A nanobody against a probable molybdenum cofactor guanylyltransferase

A proline, set in a loop just ahead of a short strand, is the landmark of this site on the target, a probable molybdenum cofactor guanylyltransferase from the Terrabacteria group. The starting nanobody (VHH) lays its CDR2 against that ring. All structures and changes in binding described here come from computation, not experiment.

Target sequence: MTNLRIYESRDPEHLTGIVLAGGASRRIGRDKAFLELGGQPLIAHVIERMARVCAEVLVVASDVRPYANLGVPVVEDRFRGVGVLGGLHAGLEAATHELILAVGCDMPFLNPDLLLAFARWAEGFDVAVLRYRDGEQVEPLHAAYRRTCLPAIEAVIRAGKRRVISFFPRVRVRYVTSAEVAPFDPDLRSFCNVNTPEEWEAVQAEWGRSGTGQQSEAVVE

Starting nanobody: QVQLQESGGGLVQPGSSLRLSCAASGFTFSDYSMHWVRQAPGKGPEWVSIITGKGNVTNYATSVKGRFSISRDNPSKTLYLQMNSLRPEDSAVYYCARNVAYRYGDPGGVVFDYRGQGTQVTVSS

The two are predicted to dock like this:
Amino acid sequence: MTNLRIYESRDPEHLTGIVLAGGASRRIGRDKAFLELGGQPLIAHVIERMARVCAEVLVVASDVRPYANLGVPVVEDRFRGVGVLGGLHAGLEAATHELILAVGCDMPFLNPDLLLAFARWAEGFDVAVLRYRDGEQVEPLHAAYRRTCLPAIEAVIRAGKRRVISFFPRVRVRYVTSAEVAPFDPDLRSFCNVNTPEEWEAVQAEWGRSGTGQQSEAVVE
Amino acid sequence: QVQLQESGGGLVQPGSSLRLSCAASGFTFSDYSMHWVRQAPGKGPEWVSIITGKGNVTNYATSVKGRFSISRDNPSKTLYLQMNSLRPEDSAVYYCARNVAYRYGDPGGVVFDYRGQGTQVTVSS
């Protein structure tokens, strides 16, 4: 009998973690979810780090079959052609907790303390999201969302909008700055994702250089 | 003090059904996704099923999909596993679990942190 005490005495936060995967196949890249880093698919690295923070972790995809054996609940995004916005809606609707953390399936270097900080920064707001490059960009796939966003999301879907940021004018958004992130993650490693072959190479090089992804592997089996 | 207590196991013939129960205490049961995990002699833990805190989403290992059904009753803080069409390869100690460390792999996909003593299921002719 194996009796493991991996996360002993620490309760996860009352949060639902949402991992956005697949979808209309080309939005977040179902194939990249299964690119392997250190012998595990990218999505598995993401789930592992979310599970350290959240009492519940869901995967959201338009085709649930590729994710069936990941050991987490998989929620179908039933919106056609809506992209990440539809996935966020499906995740918020399914979530046990009112506050959720939403991340991409291709972000293998998530920082649990920073994820918690996003949840705390969402107090008094409907969204907490990084805004950077002089307000030019946001990262909606590393952010906190409250269930109160659902009516706003539905409204912009009905209006034919597809970008996540389209609903932000309808809700209270806390725009987190790079300066606020820096104490947790000065190199913005949490926001590394995989959209190009060059980014994939960079992620592999970072994995080989740091071994940071193996610190949680102090788990005794 | 998180406590989980499994019951409902037994010795049955192939094709039989059993219903496992898991009584939970010491935490806010409805806040957590809950898992069933099993371990056969000489093998590592194998994830079986998961259900969300509000009970609205479930998932199953391929080996049990269509035969097993997970459910929960949040007011009574009880998790269930209905096992139908049992096979010899389902023989194992079954555990419910609250917090699991995630580990991708075959078999399994979880390493659990909080669990009970388990309940033995034996399917033999």

Residues are numbered sequentially along each chain, not by an antibody scheme. Each variant is made from the baseline, the best design so far, and compared with it.

1. The substitution is N to D at position 59 in CDR2, where the asparagine hydrogen-bonds to the backbone of target A68 and V72. It is expected to reduce affinity greatly and is dropped. The aspartate only grazes that stretch, the binder shifts, and its Y102 stops resting against target L70. An amide can donate hydrogen bonds to backbone carbonyls and a carboxylate cannot, which probably explains the loss.

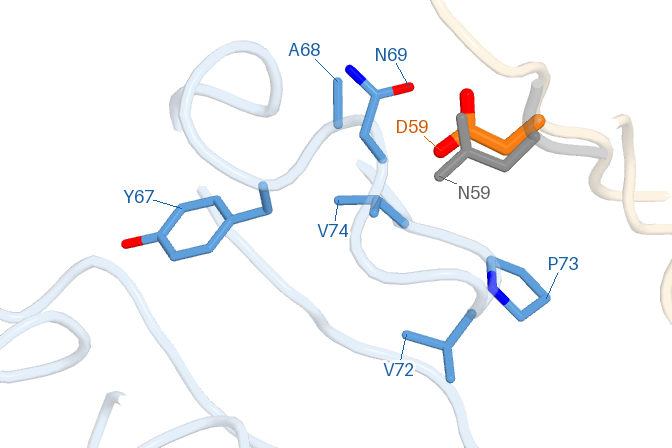
N to D at position 59 near target A68, N69 and V72, with the old side chain gray, the new one orange and target residues blue. In every panel, a dashed line is a polar contact in that particular model; the description keeps to bonds found in a majority of the models.

2. Binder V57 in CDR2 lies against target P73 and V75. Changing V to E at position 57 is predicted to destabilize the complex severely, so valine stays. No reliable binding geometry emerges. The likely cause is the cost of stripping water from a charged group to set it on a nonpolar patch.

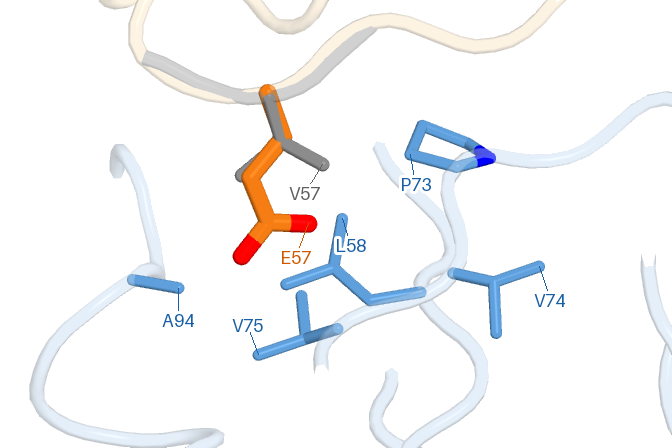
V to E at position 57, with the variant laid onto the earlier pose, near target P73 and V75.

3. This variant carries N to R at position 56 in CDR2, where the asparagine hydrogen-bonds to the backbone of target A94. Affinity is expected to fall, and the baseline stands. In a shifted pose, arginine leans on A94 and bonds to the A95 backbone, but it approaches the positive target R147, and binder K54 loses its hold on target E93 and A95. Repulsion and the disturbed neighbor may both contribute.

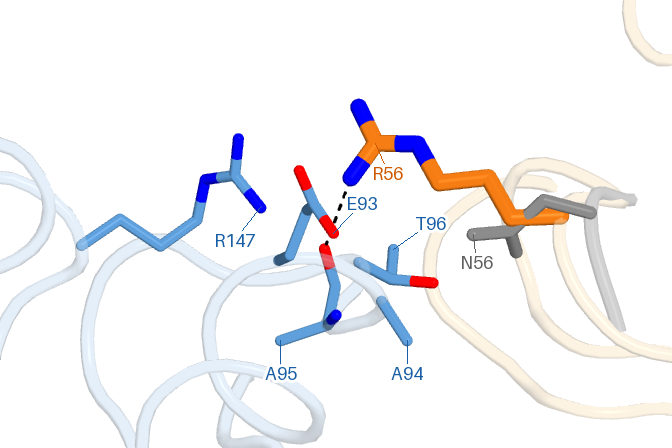
N to R at position 56, beside target E93, A94, A95 and R147.

4. In CDR1, S to K at position 33 replaces a serine that hydrogen-bonds to target E56. The prediction is a strongly destabilized complex, and serine is retained. The variant cannot be placed on the target with confidence. Although lysine complements glutamate in charge, it is probably too long for a spot that a short hydroxyl already reaches across.

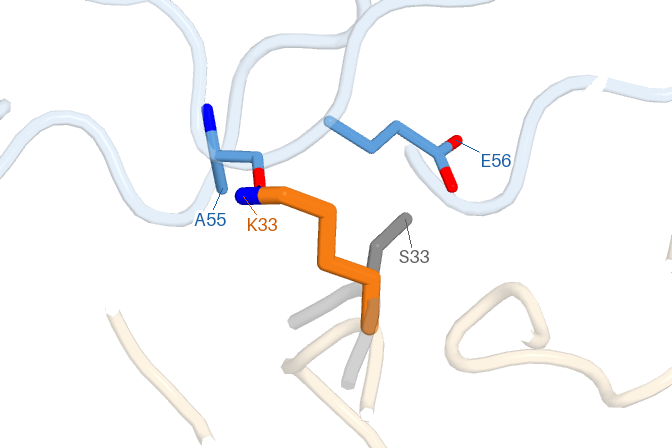
S to K at position 33, beside target A55 and E56.

5. N to V at position 56 is paired with Y to F at position 102. Binder N56 bonds to the target A94 backbone, while Y102 in CDR3 sits against target A44, I47, E48 and L70 and hydrogen-bonds to the L70 backbone. The pair is expected to reduce affinity sharply and is discarded. No dependable pose is found. Each substitution removes a polar group that engages target backbone, a plausible cause, but their shares cannot be separated.

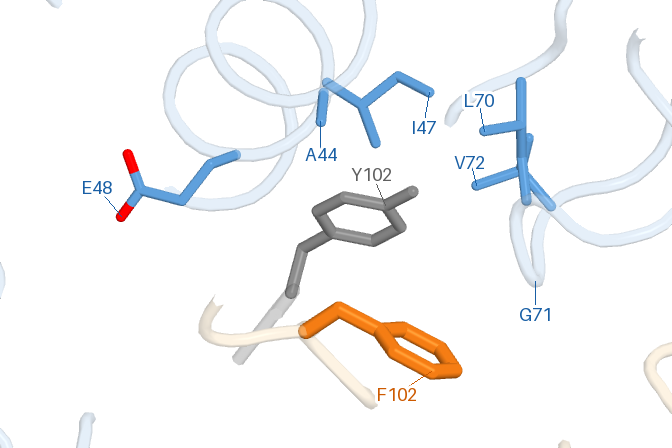
Y to F at position 102, with the variant laid onto the earlier pose, near target A44, I47, E48 and L70.

6. N to G at position 56 removes the side chain that reaches the backbone of target A94. This is predicted to destabilize the complex greatly, so asparagine remains. Glycine makes no lasting contact, and binder K54 no longer rests on target A95. The asparagine may serve both as a hydrogen-bond partner and as a support for the adjoining turn.

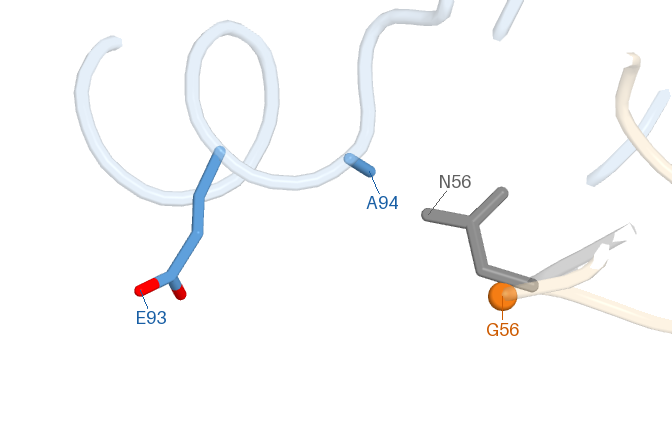
N to G at position 56, beside target E93 and A94.

7. In CDR3, D to Y at position 106 alters a residue with no persistent target contact. The substitution is expected to enhance affinity, and the variant becomes the baseline. The tyrosine finds no steady partner either. Elsewhere, binder P45 meets target L4, binder V100 meets target P12 and binder V111 meets target Y7, while binder Y102 loses its packing with target L70. Direct contacts do not explain the gain; removing the charge may let the loop settle differently.

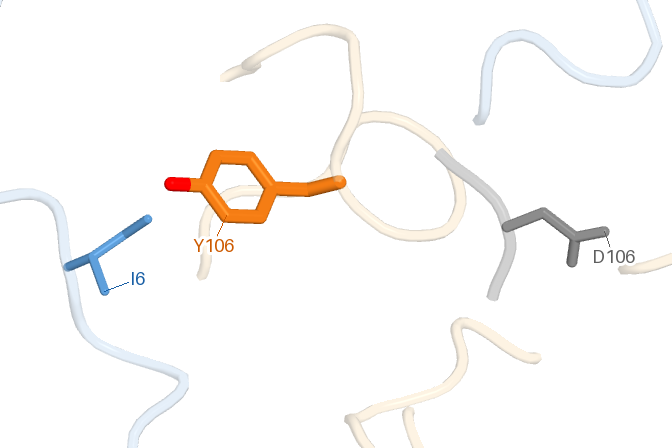
D to Y at position 106, with the old binder laid onto the new pose, near target I6.

8. The substitution is K to A at position 54 in CDR2. The lysine lies along target A94, A95 and T96 and hydrogen-bonds to the E93 and A95 backbone, close to the like charge of target R147. Reduced affinity is expected, and lysine is kept. Alanine holds only T96, through packing and its own backbone, and several more distant contacts lapse. The lysine's reach to the target backbone apparently outweighs any repulsion.

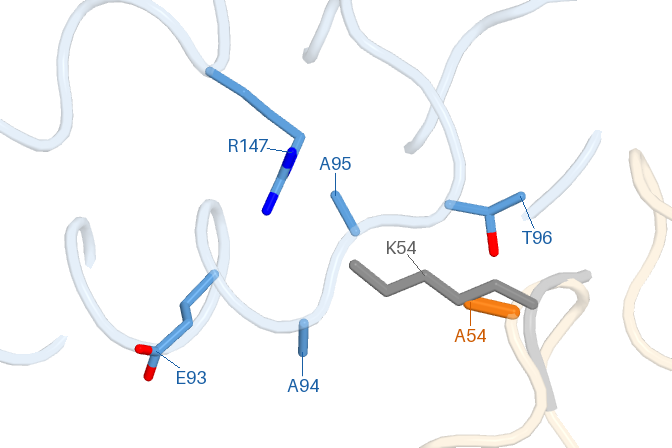
K to A at position 54, beside target E93, A95, T96 and R147.

9. Binder F112 in CDR3 rests against target L4. Changing F to G at position 112 is predicted to stabilize the complex, and the substitution joins Y106 in the baseline. Glycine only brushes target R5, I6 and Y7; binder R115 gains contact with I6, and binder V100 leaves target P12. Losing the ring may give the target's N-terminal segment room to lie closer to the binder.

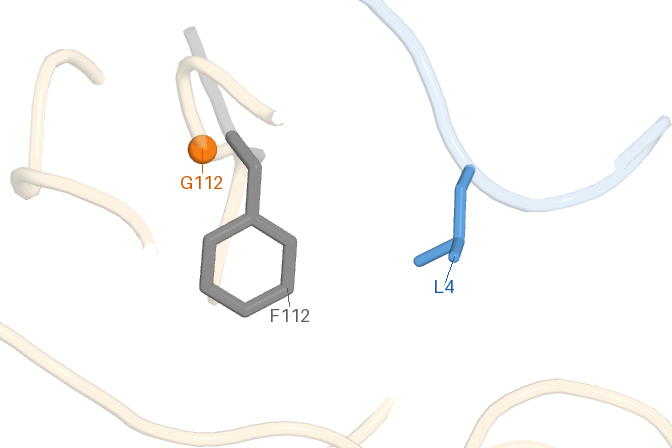
F to G at position 112, beside target L4.

10. N to Y at position 59 exchanges the amide that bonds to the backbone of target A68 and V72 for a phenol. A large reduction in affinity is expected, leaving the baseline unchanged. The modelling settles on no trustworthy pose. Tyrosine can donate a hydrogen bond, but its hydroxyl probably lies too far out to stand in for the amide.

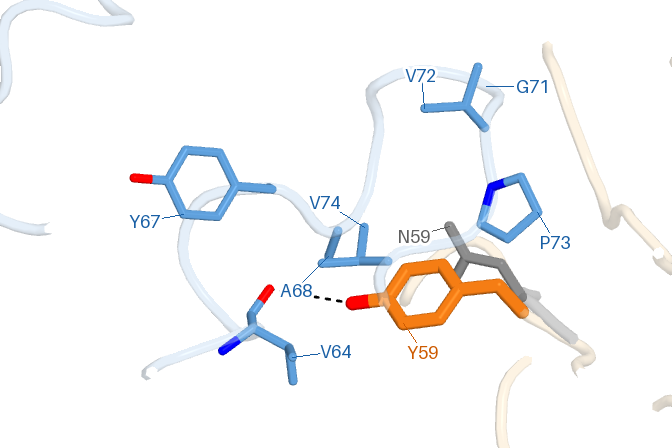
N to Y at position 59, near target Y67, A68, V72 and V74.

11. This variant combines D to S at position 31 with N to G at position 99. Binder D31 in CDR1 touches target H14 and H97, hydrogen-bonding to H14 by its side chain and to H97 by its backbone; N99 in CDR3 only skims target A55. Together the substitutions are expected to enhance affinity, and both enter the baseline. The pose shifts: S31 bonds to the target E13 backbone and keeps the link to H97, while G99 lightly touches target Y7. Binder S33 now pairs backbone to backbone with target A55, and binder V100 and Y102 engage Y7 in place of A101. A closer main-chain fit may be responsible, though neither substitution can be credited alone.

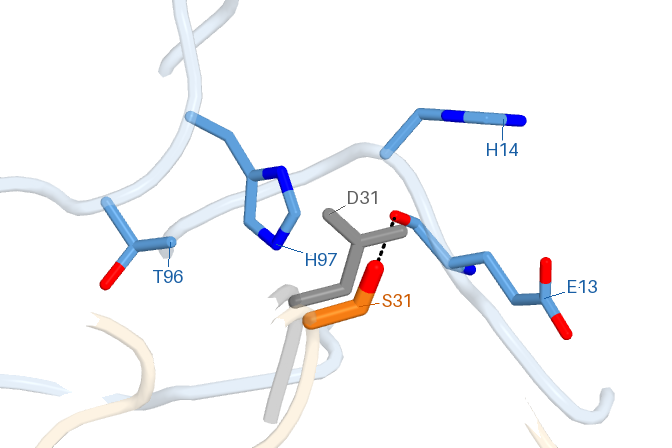
D to S at position 31, beside target E13, H14 and H97.

12. S to N at position 31 comes with N to I at position 56. Binder S31 engages target E13 and H97, and N56 bonds to the target A94 backbone. The combination is predicted to destabilize the complex and is set aside. N31 preserves the serine's contacts, whereas I56 has no stable partner and binder K54 loses its bond to target A95. Position 56 is thus the likelier cause, in line with the single substitutions there.

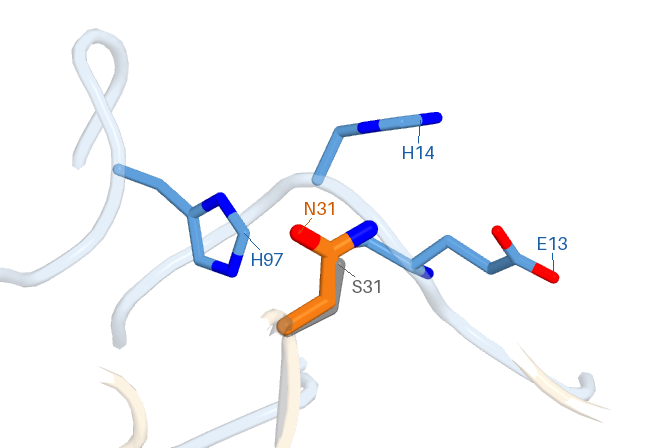
S to N at position 31, beside target E13, H14 and H97.

13. Within CDR3, V to I at position 100 accompanies G to D at position 112. V100 lies against target Y7 and V72 and bonds to Y7 through its backbone, and G112 now pairs with the Y7 main chain. Expected affinity drops steeply, and neither substitution is kept. In the altered pose, I100 scarcely reaches target A51, D112 has no lasting contact, and packing with target L4, R5 and Y7 is lost. Added bulk or charge probably dislodges the N-terminal segment, but either substitution could be responsible.

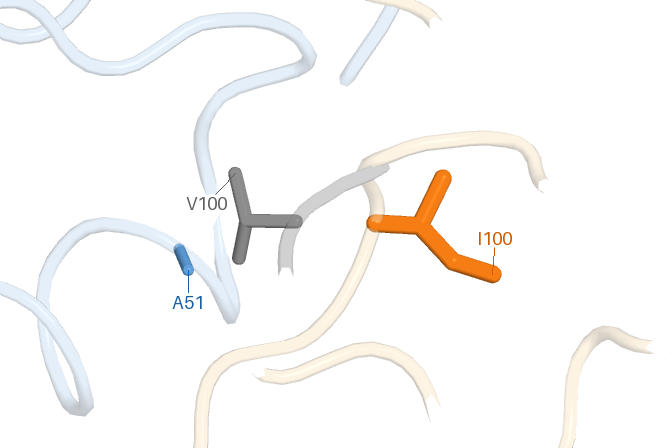
V to I at position 100, with the old binder laid onto the new pose, near target A51.

14. N to F at position 59 puts a nonpolar ring where the amide bonds to the backbone of target A68 and V72. The complex is predicted to be destabilized, so asparagine stays. Phenylalanine lies against target A68 and V74, but the hydrogen bonds are gone and binder V57 parts from target P73. As with aspartate and tyrosine, the missing feature seems to be a compact donor.

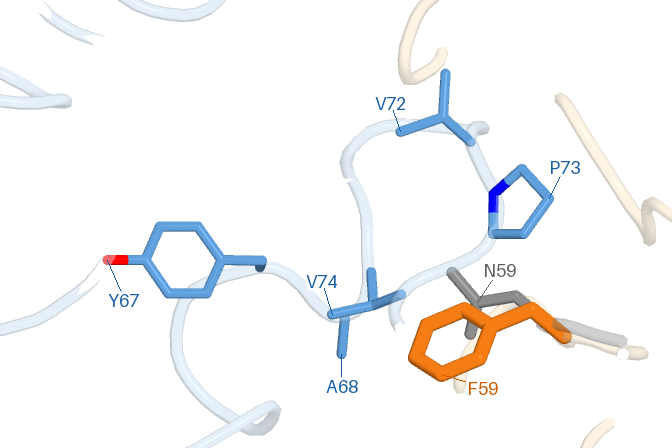
N to F at position 59, near target A68, V72, P73 and V74.

15. Binder R103 in CDR3 touches target Q40 and forms salt bridges with target E48 and E217. With R to W at position 103, predicted affinity is essentially unchanged, and the baseline keeps arginine. Tryptophan makes no sustained contact. The salt bridges therefore seem to add little, perhaps because water competes well for these charges.

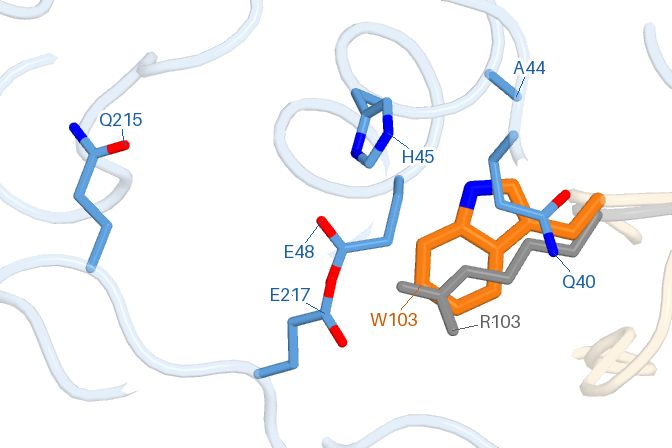
R to W at position 103, near target Q40, E48 and E217.

16. Y to L at position 106 replaces a tyrosine that, in the present baseline, rests on target Q40 and P41. The substitution is predicted to leave the complex about as stable, and tyrosine is retained. Leucine has no steady contact with the target. This suggests that the earlier gain at this position owes more to losing aspartate than to acquiring a ring.

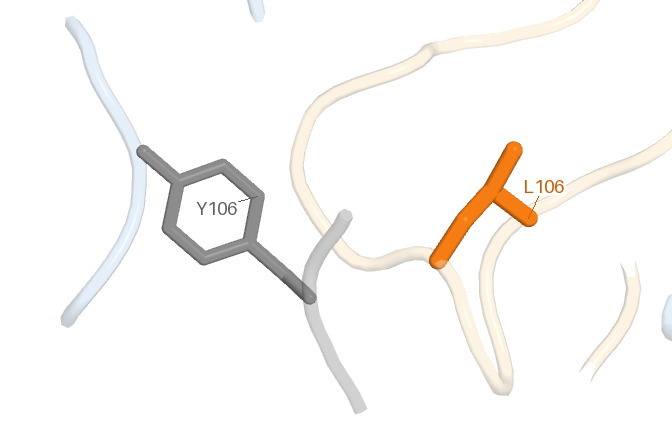
Y to L at position 106, with the old binder laid onto the new pose and no target residue near enough to be drawn.

The best design overall is variant 11, which carries D to S at position 31, N to G at position 99, D to Y at position 106 and F to G at position 112. Its interface is modelled with confidence, and its affinity is expected to be greatly enhanced over that of the starting nanobody.

Final nanobody: QVQLQESGGGLVQPGSSLRLSCAASGFTFSSYSMHWVRQAPGKGPEWVSIITGKGNVTNYATSVKGRFSISRDNPSKTLYLQMNSLRPEDSAVYYCARGVAYRYGYPGGVVGDYRGQGTQVTVSS

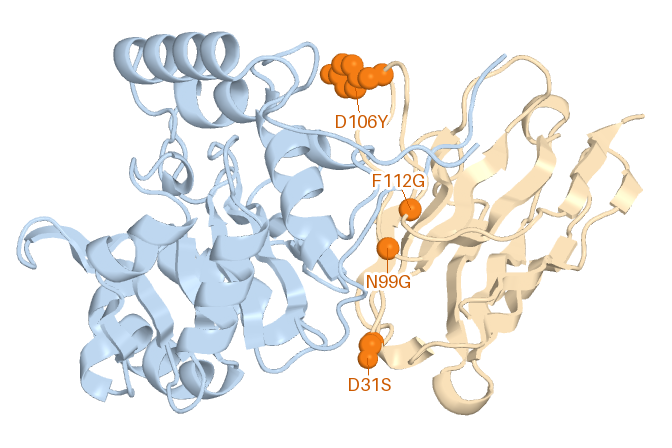
The whole final complex, with the target pale blue, the binder pale orange and the side chains that differ from the start as orange spheres.

The predictions favor a binder that hydrogen-bonds to this target's exposed backbone. CDR2 carries much of that recognition, with asparagine at 59 for target A68 and V72, asparagine at 56 for target A94, and lysine at 54 for the loop around target A95. Nearby, they favor a nonpolar valine at 57 against target P73 and V75, and a small serine at 33 beside target E56.

In CDR3, the predictions favor glycine at 112, where the main chain pairs with target Y7, and an uncharged residue at 106, whether tyrosine or leucine. Serine at 31 and glycine at 99 are supported as a pair. Binder V100 and Y102 also lie against target Y7 and appear worth keeping, although neither is varied alone, while the salt bridges at 103 appear dispensable. The predictions disfavor negative charge at 57, 59 and 106, lysine at 33, aromatic rings at 59 or 112, shortening the lysine at 54, and giving up the amide at 56.